The target was a STAS domain-containing protein.

Target sequence: MEILTQVTNAGLLVSLKGALDIHSNETVRQQLSIVFQRNTRFLLLDFSGVTEASPAGLRNLLPYVQQIQEQRKELVIFNLKDNIQELITTSGFDSLVTMVDSLETAIKYVNKRNLTKK

Starting nanobody, numbered sequentially along the chain: EVQLVESGGGVVQPGRSLRLSCAASGFTFSESSMHWVRQAPGKGLEWIGNINSVGFTTYNPSLKSLVTISRDDSTNTLYLQMNSLRAEDTAIYYCAKNDFSPDFPDLPLQSGYWGKGTLVTVSS

In silico complex, binder last:
């Protein structure tokens, strides 16, 4: 799993590459936990490079995703393969994240949220 | 308390279309992701699809061409449009609000709030 981050006007753009499964869990979890603690209101996660995800891989991210929710930060995910999108929606992770189809839609969502923040 | 009430079920002929409704209360519907699921007689639960708070939809691949999920946040109502109905679409149809649970990773939609369902019977 490789992780690239870019600061943008809309938030922290996080590009993920590789598998989100039980074999990569420890290294991926440590790297993403640092990213999830960054002081930003929006984390924009680009899943275009994510080849696989498993229920175990999602479970290991759960405490950090919950922490983002509790801190009133927002996690926006996009560019998911169909099977990963299905897993996220049926597992209940969709209650903690905002799923959209593209970076363009993610930016539009962020801009709308900033206008209605209060 | 969360309440979900499905309606619009009944007996329909094969090849027809049907729209089901789900009236929601007791939570902020406009900020929630909502699901449709069904259970045919003698079978397990089958997930139909989901719509999130921004209108992004995800469908069961086997049903994707036959169903459309929509929402009206001004009336707190979730819809399921079903087309070209077949006898195998006979089932109890449920709307669901999937609640967050640390135990969920092994069984999808295991926890959450469900309506009582509405029966759709496809019969000639």

All structures and binding outcomes here came from computational prediction, and none was measured.

F56R, in CDR2 of the binder, was predicted to be severely damaging. The phenylalanine had rested against target Q85, M99, V100 and D101, and with arginine the complex could not be modelled reliably. A flexible, charged side chain was probably a poor replacement for that flat, nonpolar surface.

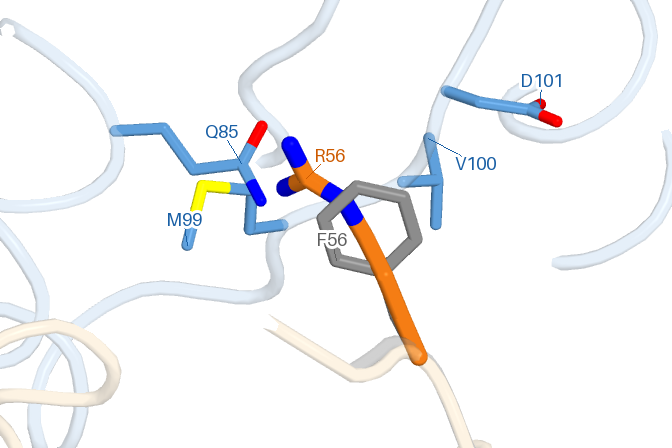
F56R laid onto the parent's pose, with the old side chain gray, the new one orange and target Q85, M99, V100 and D101 blue. Each close-up shows one of several predicted models, with close polar atoms joined by dashes; a bond that most other predictions lack is treated as absent in the text.

F56I was predicted to be tolerated, with no advantage over the parent sequence. Isoleucine kept the contacts with target M99 and V100 but lost Q85 and D101, while binder T58 picked up target E86. Hydrophobic contact apparently sufficed here, even without a ring.

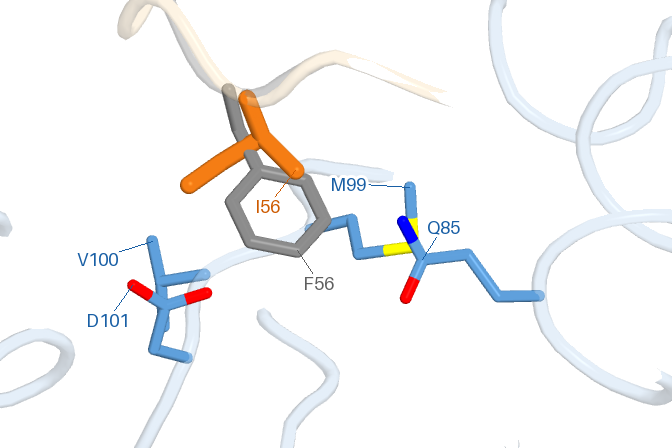
F56I beside target Q85, M99, V100 and D101.

T58Q, also in CDR2, gave a far poorer predicted binder. Threonine had hydrogen-bonded to target Q85 and lain against both Q85 and T89. The variant had no dependable placement, which suggested that a longer polar side chain could not reproduce this close fit.

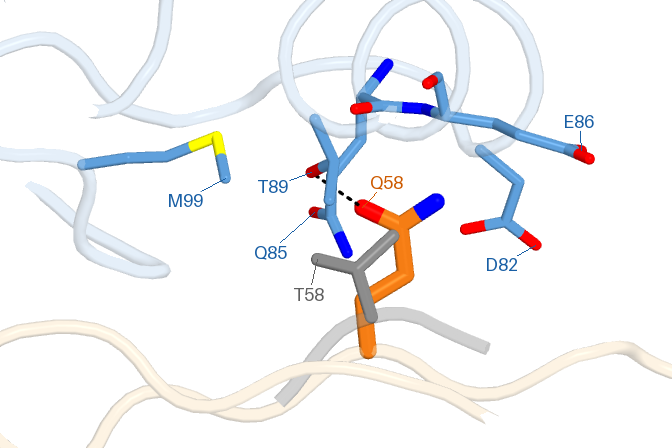
T58Q with target Q85, E86, T89 and nearby residues.

For N52V, the predicted effect was strongly negative. This CDR2 asparagine had formed a hydrogen bond to the backbone of target M99. Valine's side chain cannot make that bond, a plausible reason why no convincing complex emerged.

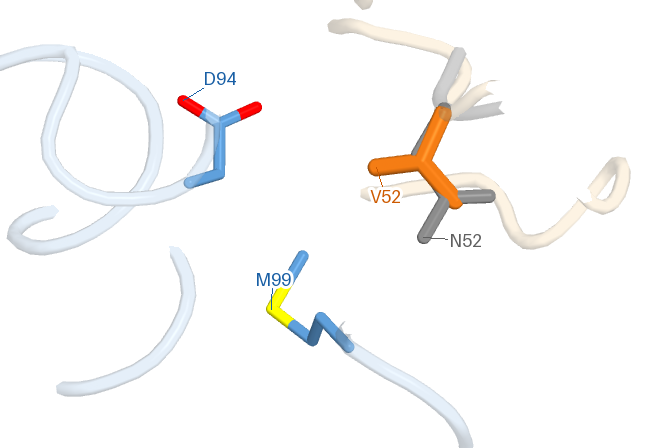
N52V near target D94 and M99.

F104W, in CDR3, was predicted to stabilize the complex and became part of the parent sequence. Phenylalanine had touched target L62, S91 and F93. Tryptophan kept S91, exchanged the others for P55, L58 and L87, and added a hydrogen bond from its backbone to target R59. The larger ring system seemed to suit this mostly hydrophobic helical surface.

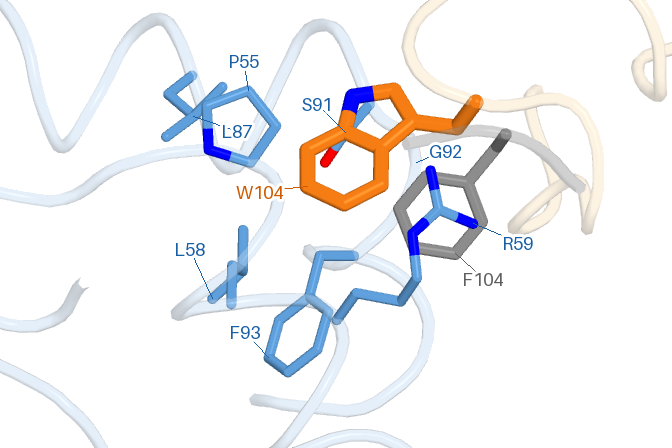
F104W among target P55, L58, R59, L87, S91 and F93.

F100Y left predicted binding about level with the new parent sequence and was not retained. The CDR3 phenylalanine had contacted target L62, S91, G92 and F93. Tyrosine traded S91 for L96 and gained a hydrogen bond from its backbone to target S95, so either aromatic ring appeared able to cover this patch.

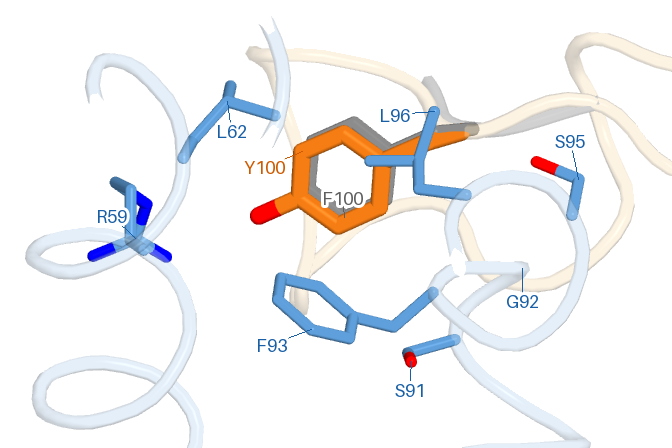
F100Y with target L62, S91, G92, F93, S95 and L96.

T58Y was predicted to destabilize the complex greatly. Where threonine had fitted against target Q85 and T89, tyrosine left the binder's position uncertain. Both glutamine and tyrosine can form hydrogen bonds, so the two results pointed to a need for threonine's compact size or particular geometry.

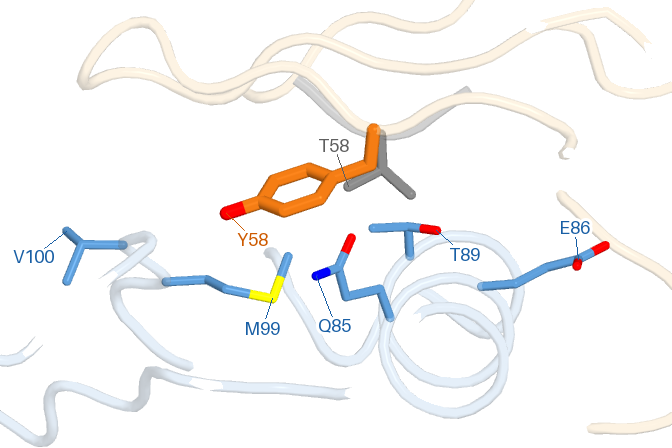
T58Y beside target Q85, E86, T89, M99 and V100.

N98F, in CDR3, produced a far better predicted binder and was carried forward. Asparagine had only grazed target T89, T90, S91, G92 and S95, whereas phenylalanine settled against G92. Glycine leaves its backbone exposed to an approaching ring, and the substitution may also have avoided burying a poorly satisfied amide. The new contact alone did not explain so large a gain.

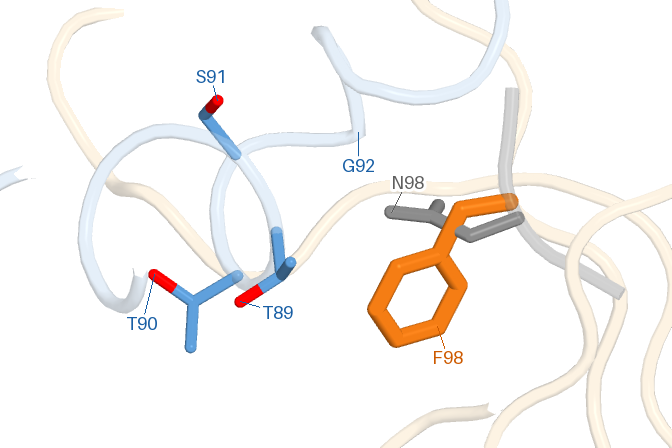
N98F facing target T89, T90, S91 and G92.

The CDR1 substitution S33T had a strongly negative predicted effect. Serine had hydrogen-bonded to target D94, and the threonine variant yielded no trustworthy arrangement of the two chains. Since the hydroxyl was still present, the added methyl may have crowded the site or turned that hydroxyl away from the carboxylate.

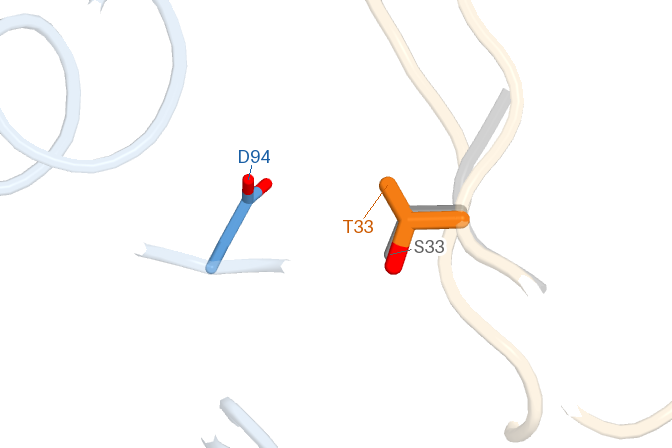
S33T next to target D94.

F98L made a poorer predicted binder than the parent sequence. The ring's contact with target G92 gave way to glancing contacts with G92 and S95, and binder W104 lost target L58. Hydrophobicity alone thus seemed insufficient at this position, where the broad, flat ring probably mattered.

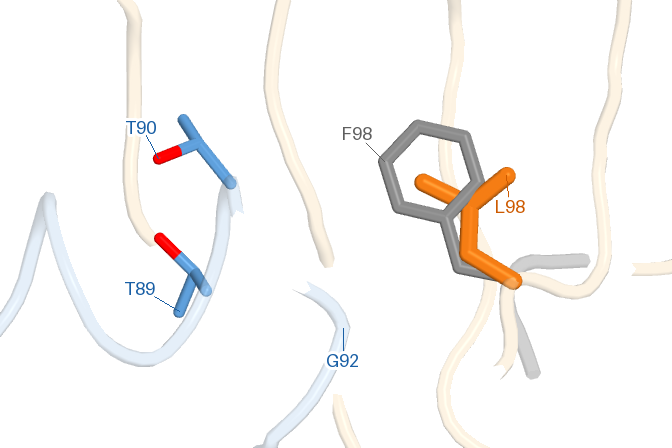
F98L near target T89, T90 and G92.

Q110L, in CDR3, was predicted to be damaging. Glutamine had leaned on target S91, but leucine made no lasting contact with the target. Binder W104 recovered its backbone hydrogen bond to target R59, absent from the current parent's model, without making up the difference. The longer, polar glutamine may have been the better neighbour for a serine.

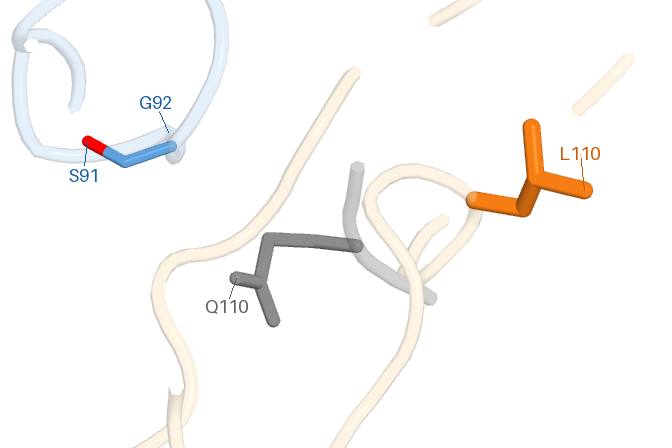
Q110L beside target S91 and G92.

S53H, in CDR2, was predicted to be advantageous and joined the parent sequence. Serine had lacked any consistent partner, while histidine hydrogen-bonded to target T98 and Y109 and also rested against T98. Its imidazole presumably reached polar groups that were too distant for serine. The bond from the backbone of binder W104 to target R59 reappeared as well.

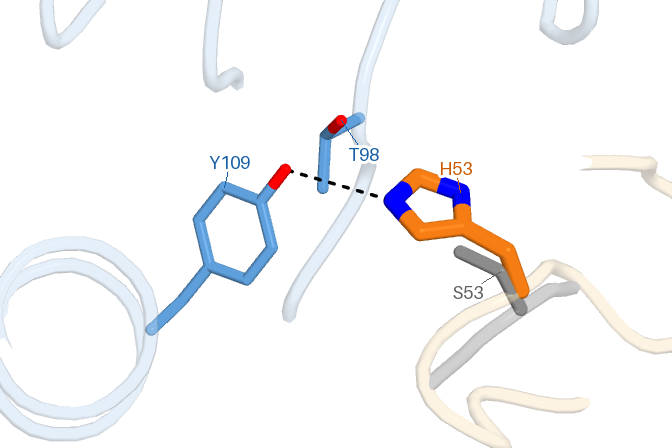
S53H with target T98 and Y109.

With F100S, the nanobody became a much poorer predicted binder. Phenylalanine had covered target L62, S91, G92, F93 and L96; serine kept only L96 and added a hydrogen bond to S95. Binder W104 also lost target P55, L58 and the bond to R59. New contacts from binder H35 and W47 to target T89, and from binder P61 to target E86, apparently could not compensate for these losses.

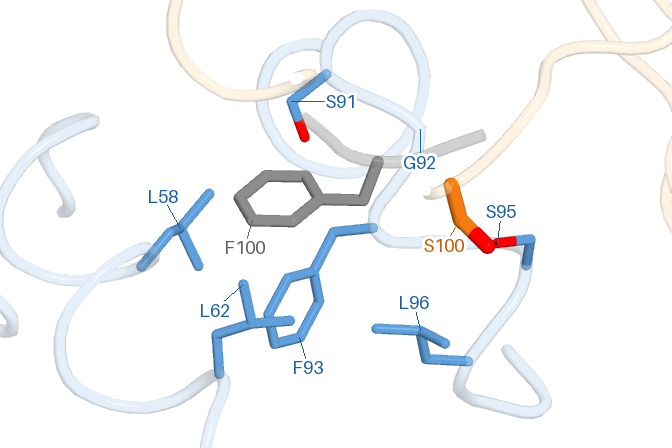
F100S among target L62, S91, G92, F93, S95 and L96.

F100T was likewise predicted to be highly damaging. Threonine touched only target S95 and L96, giving up most of the surface that phenylalanine had covered. With tyrosine tolerated and both small polar residues strongly disfavored, the position seemed to need a large, probably aromatic side chain.

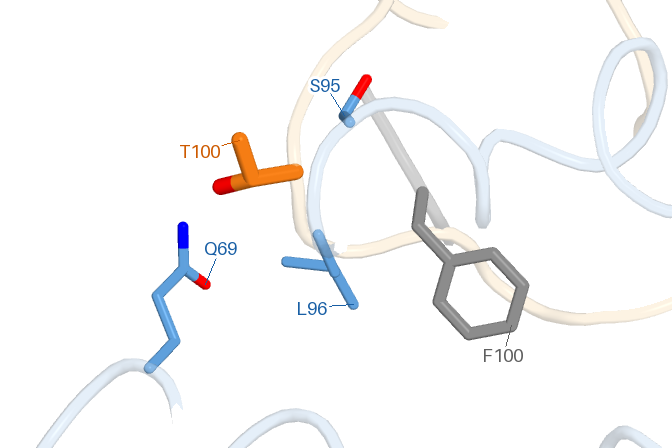
F100T with the parent laid onto the variant's pose, near target Q69, S95 and L96.

The predicted effect of S101H was essentially neutral, and the parent sequence kept its serine. Neither residue at this CDR3 position engaged the target consistently, which probably explained the indifference to size.

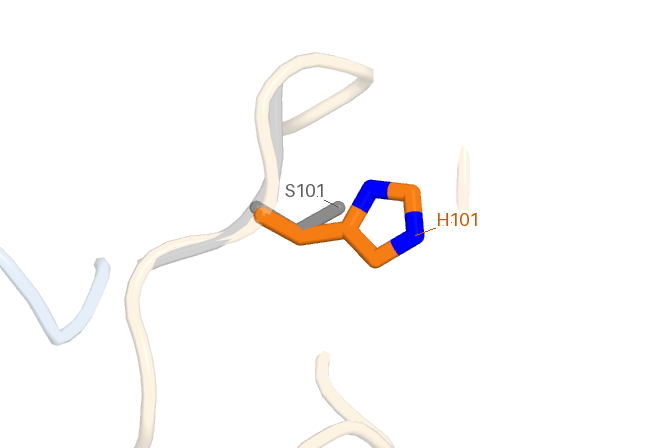
S101H, with no target residue close enough to be drawn.

W104G was predicted to destabilize the complex. Tryptophan's contacts with target P55, L58, L87 and S91 and its bond to R59 dwindled to a faint touch on S91. Binder F100 shifted from target S91 and G92 to Q66 and a backbone hydrogen bond with S95. Binder T58 lost its bond to target Q85, while binder H35 gained target T89. Removing the indole thus appeared to disturb the fit well beyond its own site.

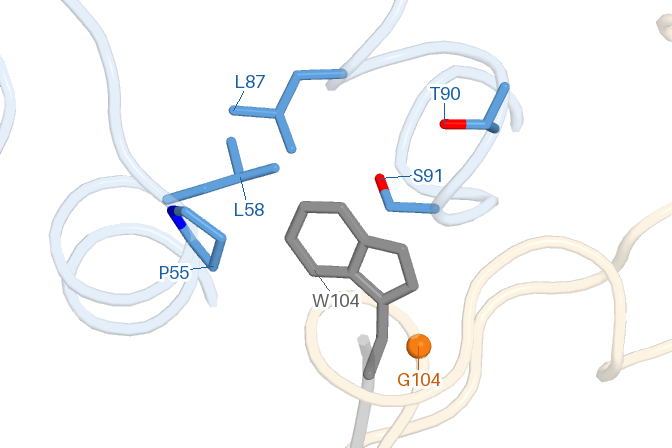
W104G with target P55, L58, L87, T90 and S91.

L109Y, in the binder's CDR3, was predicted to be tolerated but brought no clear gain and was not kept. Leucine had just brushed target T90, and tyrosine made fuller contact with it. That extra contact evidently counted for little.

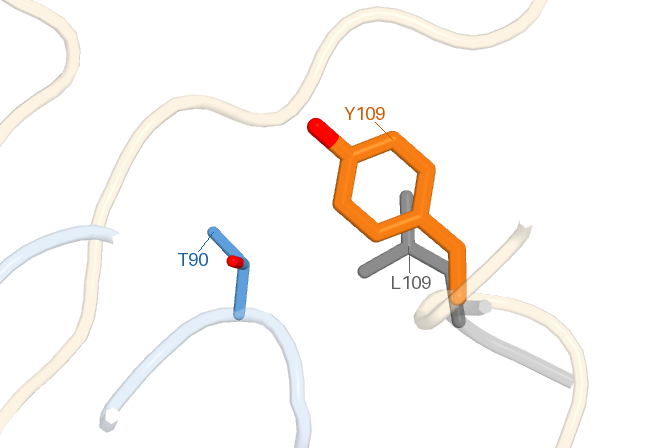
L109Y beside target T90.

The best design overall was S53H/N98F/F104W, a far better predicted binder than the starting nanobody, with a confidently modelled interface.

Final sequence: EVQLVESGGGVVQPGRSLRLSCAASGFTFSESSMHWVRQAPGKGLEWIGNINHVGFTTYNPSLKSLVTISRDDSTNTLYLQMNSLRAEDTAIYYCAKFDFSPDWPDLPLQSGYWGKGTLVTVSS

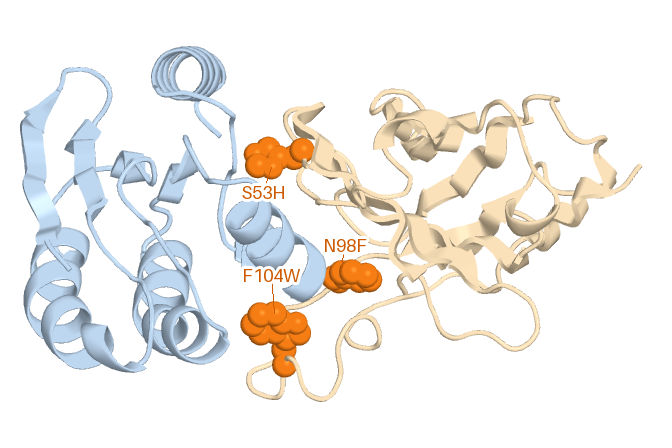
The whole final complex, with the target pale blue, the binder pale orange and the side chains that differ from the start as orange spheres.

Against this target, the predictions favored aromatic side chains at three CDR3 positions. These were F98 over target G92, phenylalanine or tyrosine at binder position 100 against target L62, F93 and L96, and W104 against target P55, L58 and L87. In CDR2, position 56 was best served by a hydrophobic residue, either phenylalanine or isoleucine, against target M99 and V100.

Around those contacts, the models preferred closely fitted polar groups: binder S33 to target D94, binder N52 to the backbone of target M99, binder H53 to target T98 and Y109, and binder T58 to target Q85. They argued against enlarging binder S33 or T58, replacing N52 or Q110 with an aliphatic residue, putting arginine at 56, or exchanging the three CDR3 aromatics for smaller side chains. Binder positions 101 and 109 each accepted the one substitution tried, without predicted benefit.